Student: Which surface does this nanobody cover on the helicase C-terminal domain of pORF1, the non-structural polyprotein of hepatitis E virus genotype 1?

The target is: HVTHRCPADVCELIRGAYPMIQTTSRVLRSLFWGEPAVGQKLVFTQAAKAANPGSVTVHEAQGATYTETTIIATADARGLIQSSRAHAIVALTRHTEKCVIIDAPGLLREVGISDAIVNNFFLAGGEIGHQRPS

The starting nanobody is: EVQLVESGGGLVQPGGSLTLSCAASGFISSIEVMAWYRQAPGKKRELVAGILDDGLKHYMDSVKGRFTISRDNAKNSVYLQMNSLRAEDTAVYYCAAKRLGRYRDEYSKAYWGQGTLVTVSS

The two are predicted to dock like this:
Amino acid sequence: HVTHRCPADVCELIRGAYPMIQTTSRVLRSLFWGEPAVGQKLVFTQAAKAANPGSVTVHEAQGATYTETTIIATADARGLIQSSRAHAIVALTRHTEKCVIIDAPGLLREVGISDAIVNNFFLAGGEIGHQRPS
Amino acid sequence: EVQLVESGGGLVQPGGSLTLSCAASGFISSIEVMAWYRQAPGKKRELVAGILDDGLKHYMDSVKGRFTISRDNAKNSVYLQMNSLRAEDTAVYYCAAKRLGRYRDEYSKAYWGQGTLVTVSS
């Protein structure tokens, strides 16, 4: 399957669920940590929605597409995220250009999303541009 | 011309500590990914720890809790604090840096240092 909106880094993260996914998007890197919130805020629980004005839940955002999003993971979402990767996948596939991840409790790290992002940026046995200096 | 220069390797006893440093020299305006790899004799090079310009870190399982990666973006430098060293940590450690574009049409290039030897032996 070919997507025209999903950035390349997101496609690599969800390839386990969508092994044939390919993208025509020009965006290679869309996921960022440690930056100020941008775009539509996405949260996982109604409590988090009440605490974050202007946010919507990931459930409410199903089927919606935004240029930029911010995912805010809060501790009360731990059980939801640990029980199924589907909620994280929906949250990660809403943006076309940029998604800021605010994951103070480390819930997305616990399910391996941050490790997969770092691994995707370092190609195992990947191209080394110049020979080592003498 | 970009060069990565590692320092801080040496001989240390089990349980000891070392700090590896790596500085990028040359004209680089930004480096998105910096990492430490290691290679023991007869083994494939493996990623030890990586860090992105936004602070996201990754560690291989066997070093979690013992090693800490950090970077100074202003100096284009990356550091690896290695504590509670074990004999199996003996390897040549390589600094790696990757310029990573946001878009497909941007330039992307990877750089490697010469390596610094860490020997953990009693």

Tutor: It covers a hydrophobic helix face bearing target V118, F121 and F122, and a loop bearing target R26 and R29. All structures and binding outcomes here are computed, not measured. Numbering runs sequentially along each chain, without an antibody scheme. Each mutant is built on and compared with the reference, the best design so far.

Student: In CDR3, binder R102 hydrogen-bonds to the target backbone at L28, R29 and E97 and rests against F32, while binder R104 holds target S25, R26 and L28. Does R102Y with R104E strengthen the hold?

Tutor: No, predicted binding gets far weaker, and no reliable pose emerges. Losing the arginines' side-chain hydrogen bonds may be responsible, but the two effects cannot be separated.

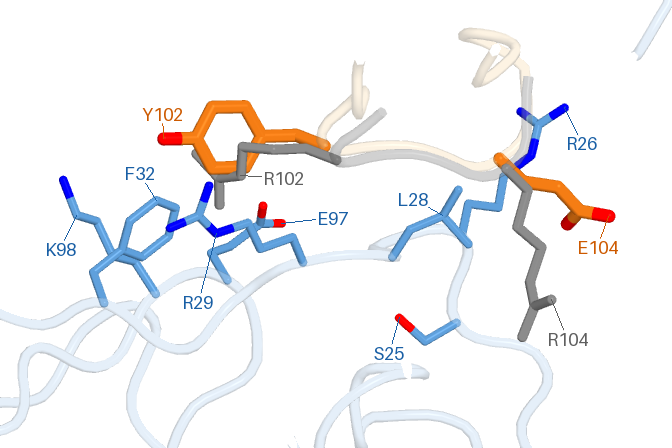
R102Y and R104E near target R26, R29 and E97, with old side chains gray, new ones orange and target residues blue. Here and below, any dashes link polar atoms that lie close in one sampled model; the discussion ignores those that don't recur across predictions.

Student: Binder K98, also in CDR3, hydrogen-bonds to the backbone of target F121. Should I expect K98N to leave binding intact, or change it?

Tutor: Expect a change for the worse. The mutant's placement is uncertain, but asparagine may be too short to fill the space lysine occupies.

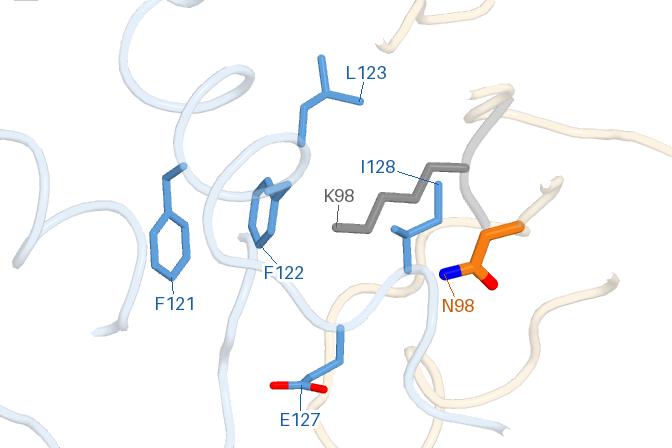
K98N near target F121, F122 and E127.

Student: What is your best estimate for K98R, replacing that same lysine beside target F121?

Tutor: It preserves binding, by this estimate, so the reference stands. Arginine keeps the backbone hydrogen bond and also touches target L123. One long, positive side chain apparently substitutes for the other.

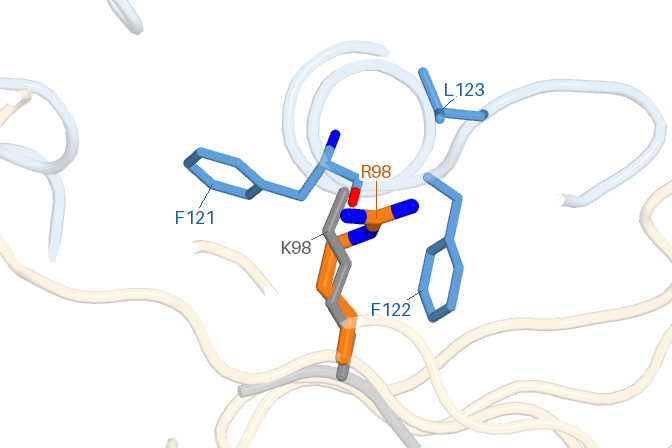
K98R beside target F121, F122 and L123.

Student: Binder M34 in CDR1 grazes target F122, and binder G101 in CDR3 grazes target L28 and R29. How does M34W with G101E change affinity?

Tutor: It is predicted to lower it sharply, leaving no dependable pose. Both replacements add bulk that might distort the binding loops, though neither can be blamed individually.

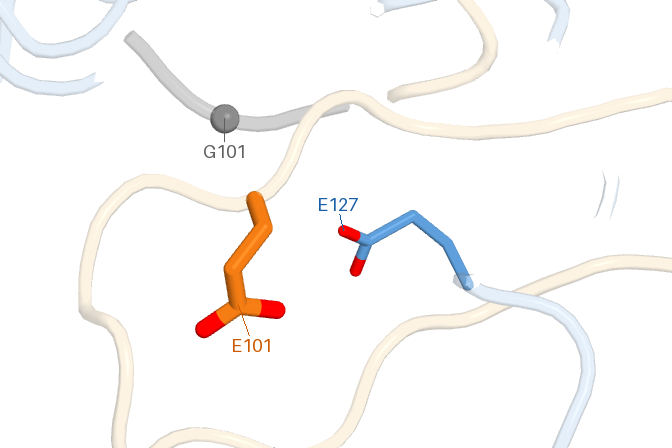
G101E and target E127, with the old binder laid onto the new pose.

Student: Binder K57 in CDR2 only brushes target D115, and binder S108 in CDR3 has no lasting target contact. Does K57I with S108D strengthen binding?

Tutor: Yes, modelled binding strengthens, and both replacements enter the reference. Neither new residue touches the target steadily, so the contacts do not explain the gain or show which one matters.

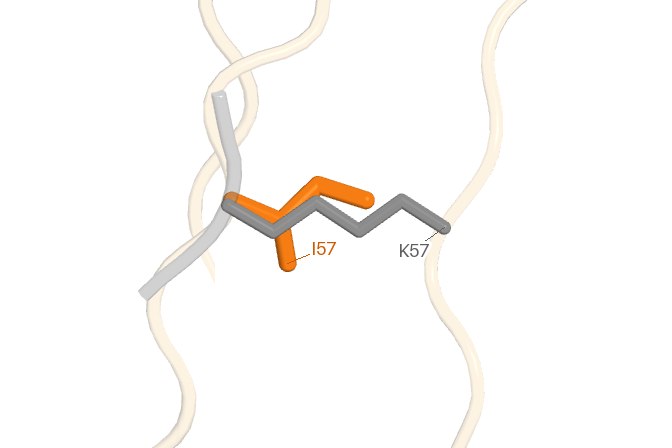
K57I, with no target residue close enough to be drawn.

Student: Should I expect R102G to change binding, given that arginine's hydrogen bonds to target L28, R29 and E97 and its contact with F32?

Tutor: Yes, the prediction is much worse, with no trustworthy pose. This single replacement suggests the side chain itself matters: glycine cannot reach those partners and may also loosen CDR3.

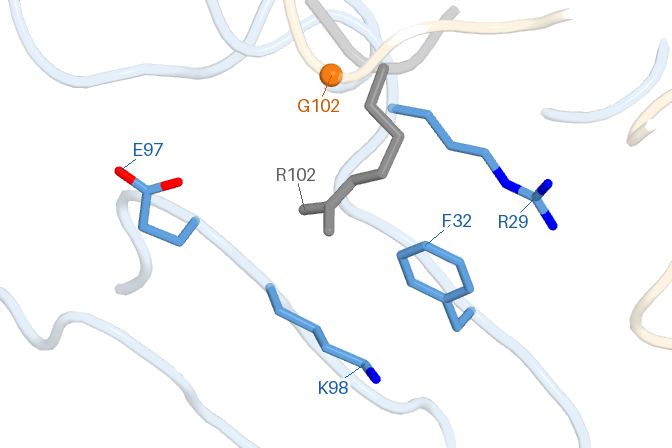
R102G near target R29, F32 and E97.

Student: Binder V33 in CDR1 sits against target F122. Would you estimate that V33A strengthens, weakens or preserves binding?

Tutor: Strengthens, by this estimate, and it is carried forward. Alanine still touches target F122. Its smaller side chain may let the aromatic ring settle more comfortably against the binder.

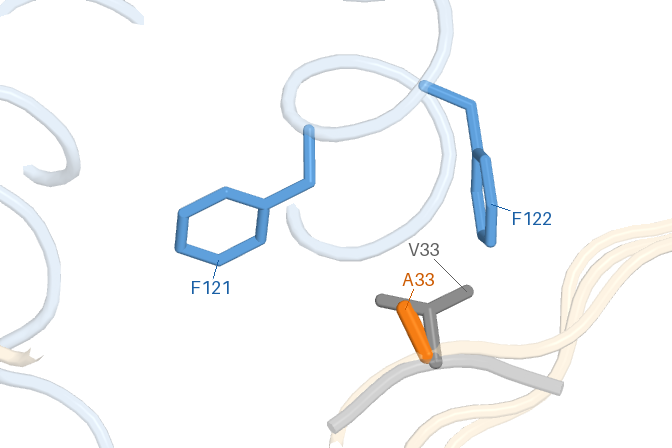
V33A beside target F121 and F122.

Student: The reference still has K98, bonded to the backbone of target F121. How does K98Y change affinity?

Tutor: It probably raises it, the prediction says, making this the new reference. Tyrosine loses the hydrogen bond and only skims target F122. However, binder A33 gains contact with target F121, and binder L52 with target F122, while some other contacts disappear. The ring may help indirectly, by adjusting how its neighbours meet the helix.

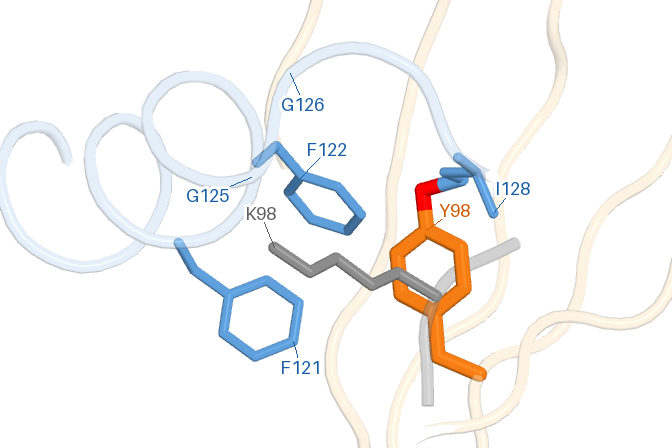
K98Y near target F121, F122 and I128.

Student: Binder A110 in CDR3 lies against target I128. Does A110L tighten the hold?

Tutor: No, computed binding gets far weaker, and the binder has no convincing placement. This hydrophobic contact may have room for a methyl group but not for leucine.

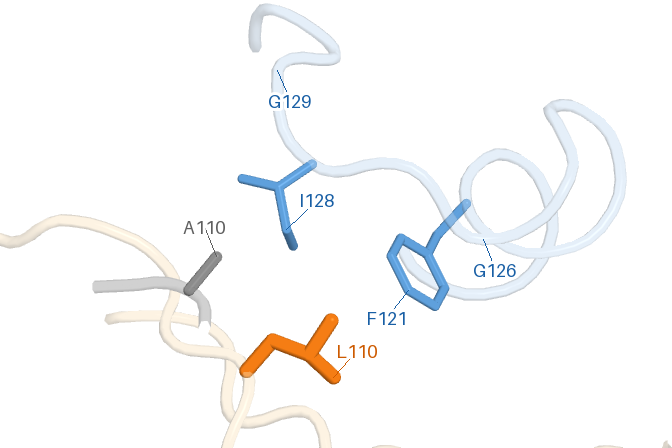
A110L near target F121, G126 and I128.

Student: Binder R102 holds target L28, R29, F32 and E97, whereas binder Y107 in CDR3 has no steady partner. Should I expect R102L with Y107H to leave binding intact?

Tutor: No, expect it to worsen. Leucine keeps the backbone bond to target L28 and leans on R29, but the other hydrogen bonds and the F32 contact go. Binder H107 makes no steady contact. Losing arginine is the likelier cause, in line with the other replacements there.

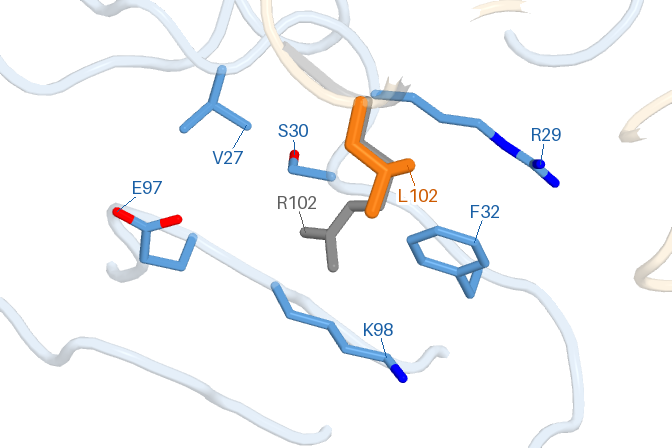
R102L near target R29, F32 and E97.

Student: Binder Y98 skims target F122, and binder R104 bonds to the backbone of target S25 and R26 while touching R26 and L28. What is your estimate for Y98R with R104Y?

Tutor: It weakens binding, by this estimate. The pose shifts, and binder R98 meets target I128 and G129. Binder Y104 keeps the target R26 and L28 contacts and adds R132, but loses the S25 bond. Binder A33 and L52 also give up their added helix contacts, so either replacement could be costly.

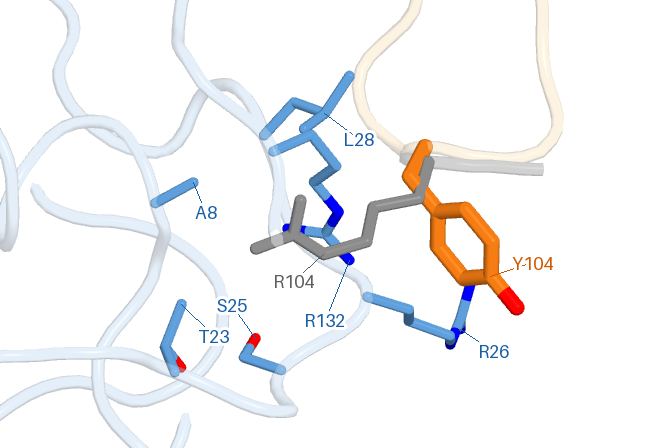
R104Y near target S25, R26, L28 and R132.

Student: How does Y98R alone, replacing the ring beside target F122, change affinity?

Tutor: It probably lowers it, as modelled. Arginine bonds to the backbone of target F121 and forms a salt bridge with E127, yet the pose shifts and binder A33 and L52 again lose those contacts. The fit that tyrosine supports seems worth more than the new polar bonds.

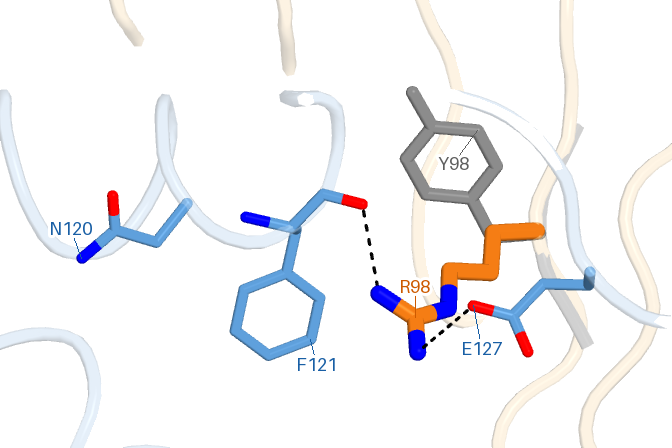
Y98R near target F121 and E127, with the old binder laid onto the new pose.

Student: Binder I57 lightly touches target V118, and binder A96, at the base of CDR3, has no stable contact. Does I57Y with A96F strengthen binding?

Tutor: No, predicted binding falls steeply. Binder Y57 reaches target R109 and binder F96 reaches target F122, while binder L56 loses target I117. The added rings may crowd the interface, but the contacts do not clearly explain so large a drop or single out either replacement.

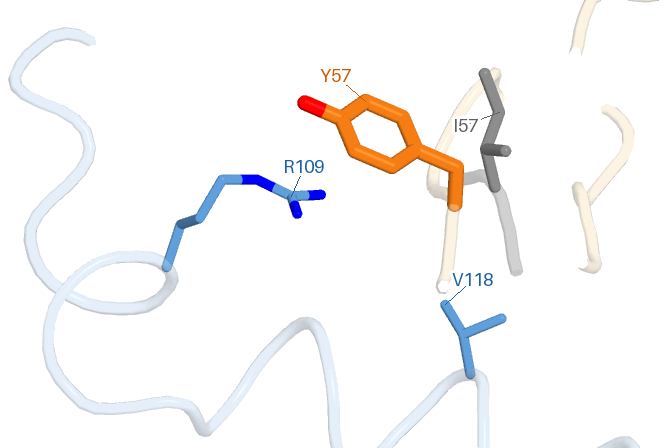
I57Y near target R109 and V118.

Student: Binder L52 in CDR2 nestles among target V118, F121 and F122. Should I expect L52W to leave binding intact, or change it?

Tutor: Expect a large change for the worse. No credible pose is found, perhaps because tryptophan is too bulky for that space.

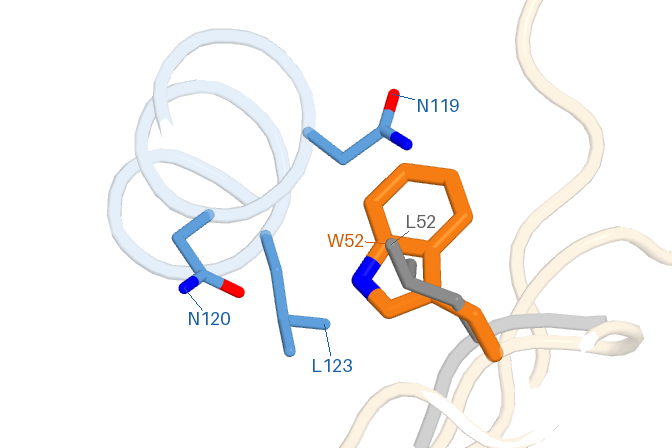
L52W near target N119, N120 and L123, with the old binder laid onto the new pose.

Student: And your best estimate for L52V, shortening the side chain that meets target V118, F121 and F122?

Tutor: It weakens binding greatly, by this estimate. Valine touches target V118, N119 and F122 but misses F121. The pose shifts, binder A33 leaves both phenylalanines, and binder D53 loses its salt bridge to target R29. With larger and smaller residues both faring poorly, leucine's shape appears to matter.

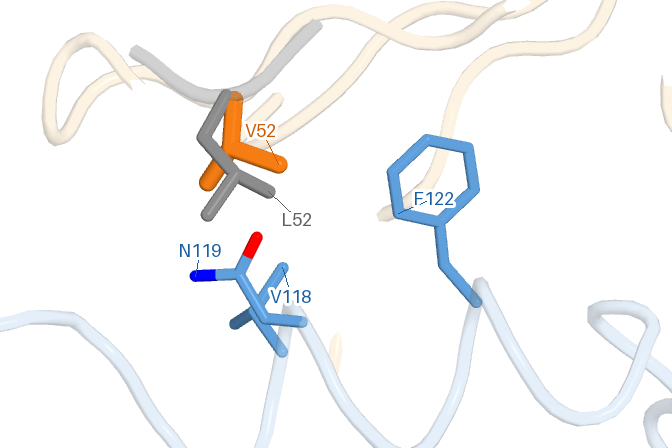
L52V near target V118, N119 and F122, with the old binder laid onto the new pose.

Student: Which design ranks best overall?

Tutor: The one carrying V33A, K57I, K98Y and S108D. Its predicted binding is far better than the start's, with moderate confidence in the modelled interface.

Its sequence is: EVQLVESGGGLVQPGGSLTLSCAASGFISSIEAMAWYRQAPGKKRELVAGILDDGLIHYMDSVKGRFTISRDNAKNSVYLQMNSLRAEDTAVYYCAAYRLGRYRDEYDKAYWGQGTLVTVSS

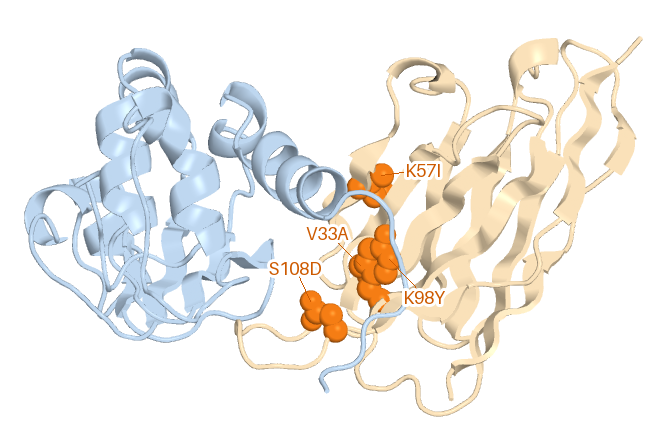
The whole final complex, with the target pale blue, the binder pale orange and side chains that differ from the start as orange spheres.

Student: What does this target want from a binder?

Tutor: The predictions favor closely fitted hydrophobic side chains against target V118, F121 and F122: leucine at binder position 52 and a small alanine at 33, supported by binder L56, H58 and L100. At binder position 98 they prefer tyrosine to lysine, arginine or asparagine, despite its slight direct contact. Target I128 is covered by binder A110 and W112.

Along the target loop they favor arginine at binder position 102, bonding to exposed backbone. Binder R104 does similar work, though it is never replaced alone. The acidic binder residues E32, D53 and D54 form modelled salt bridges with target R29, but no mutant tests them. Binder I57 and D108 are favored as a pair, for unclear reasons.

The predictions argue against removing binder R102, resizing L52 or enlarging A110, and against assuming that an extra ring or salt bridge helps when it disturbs the fit on the helix.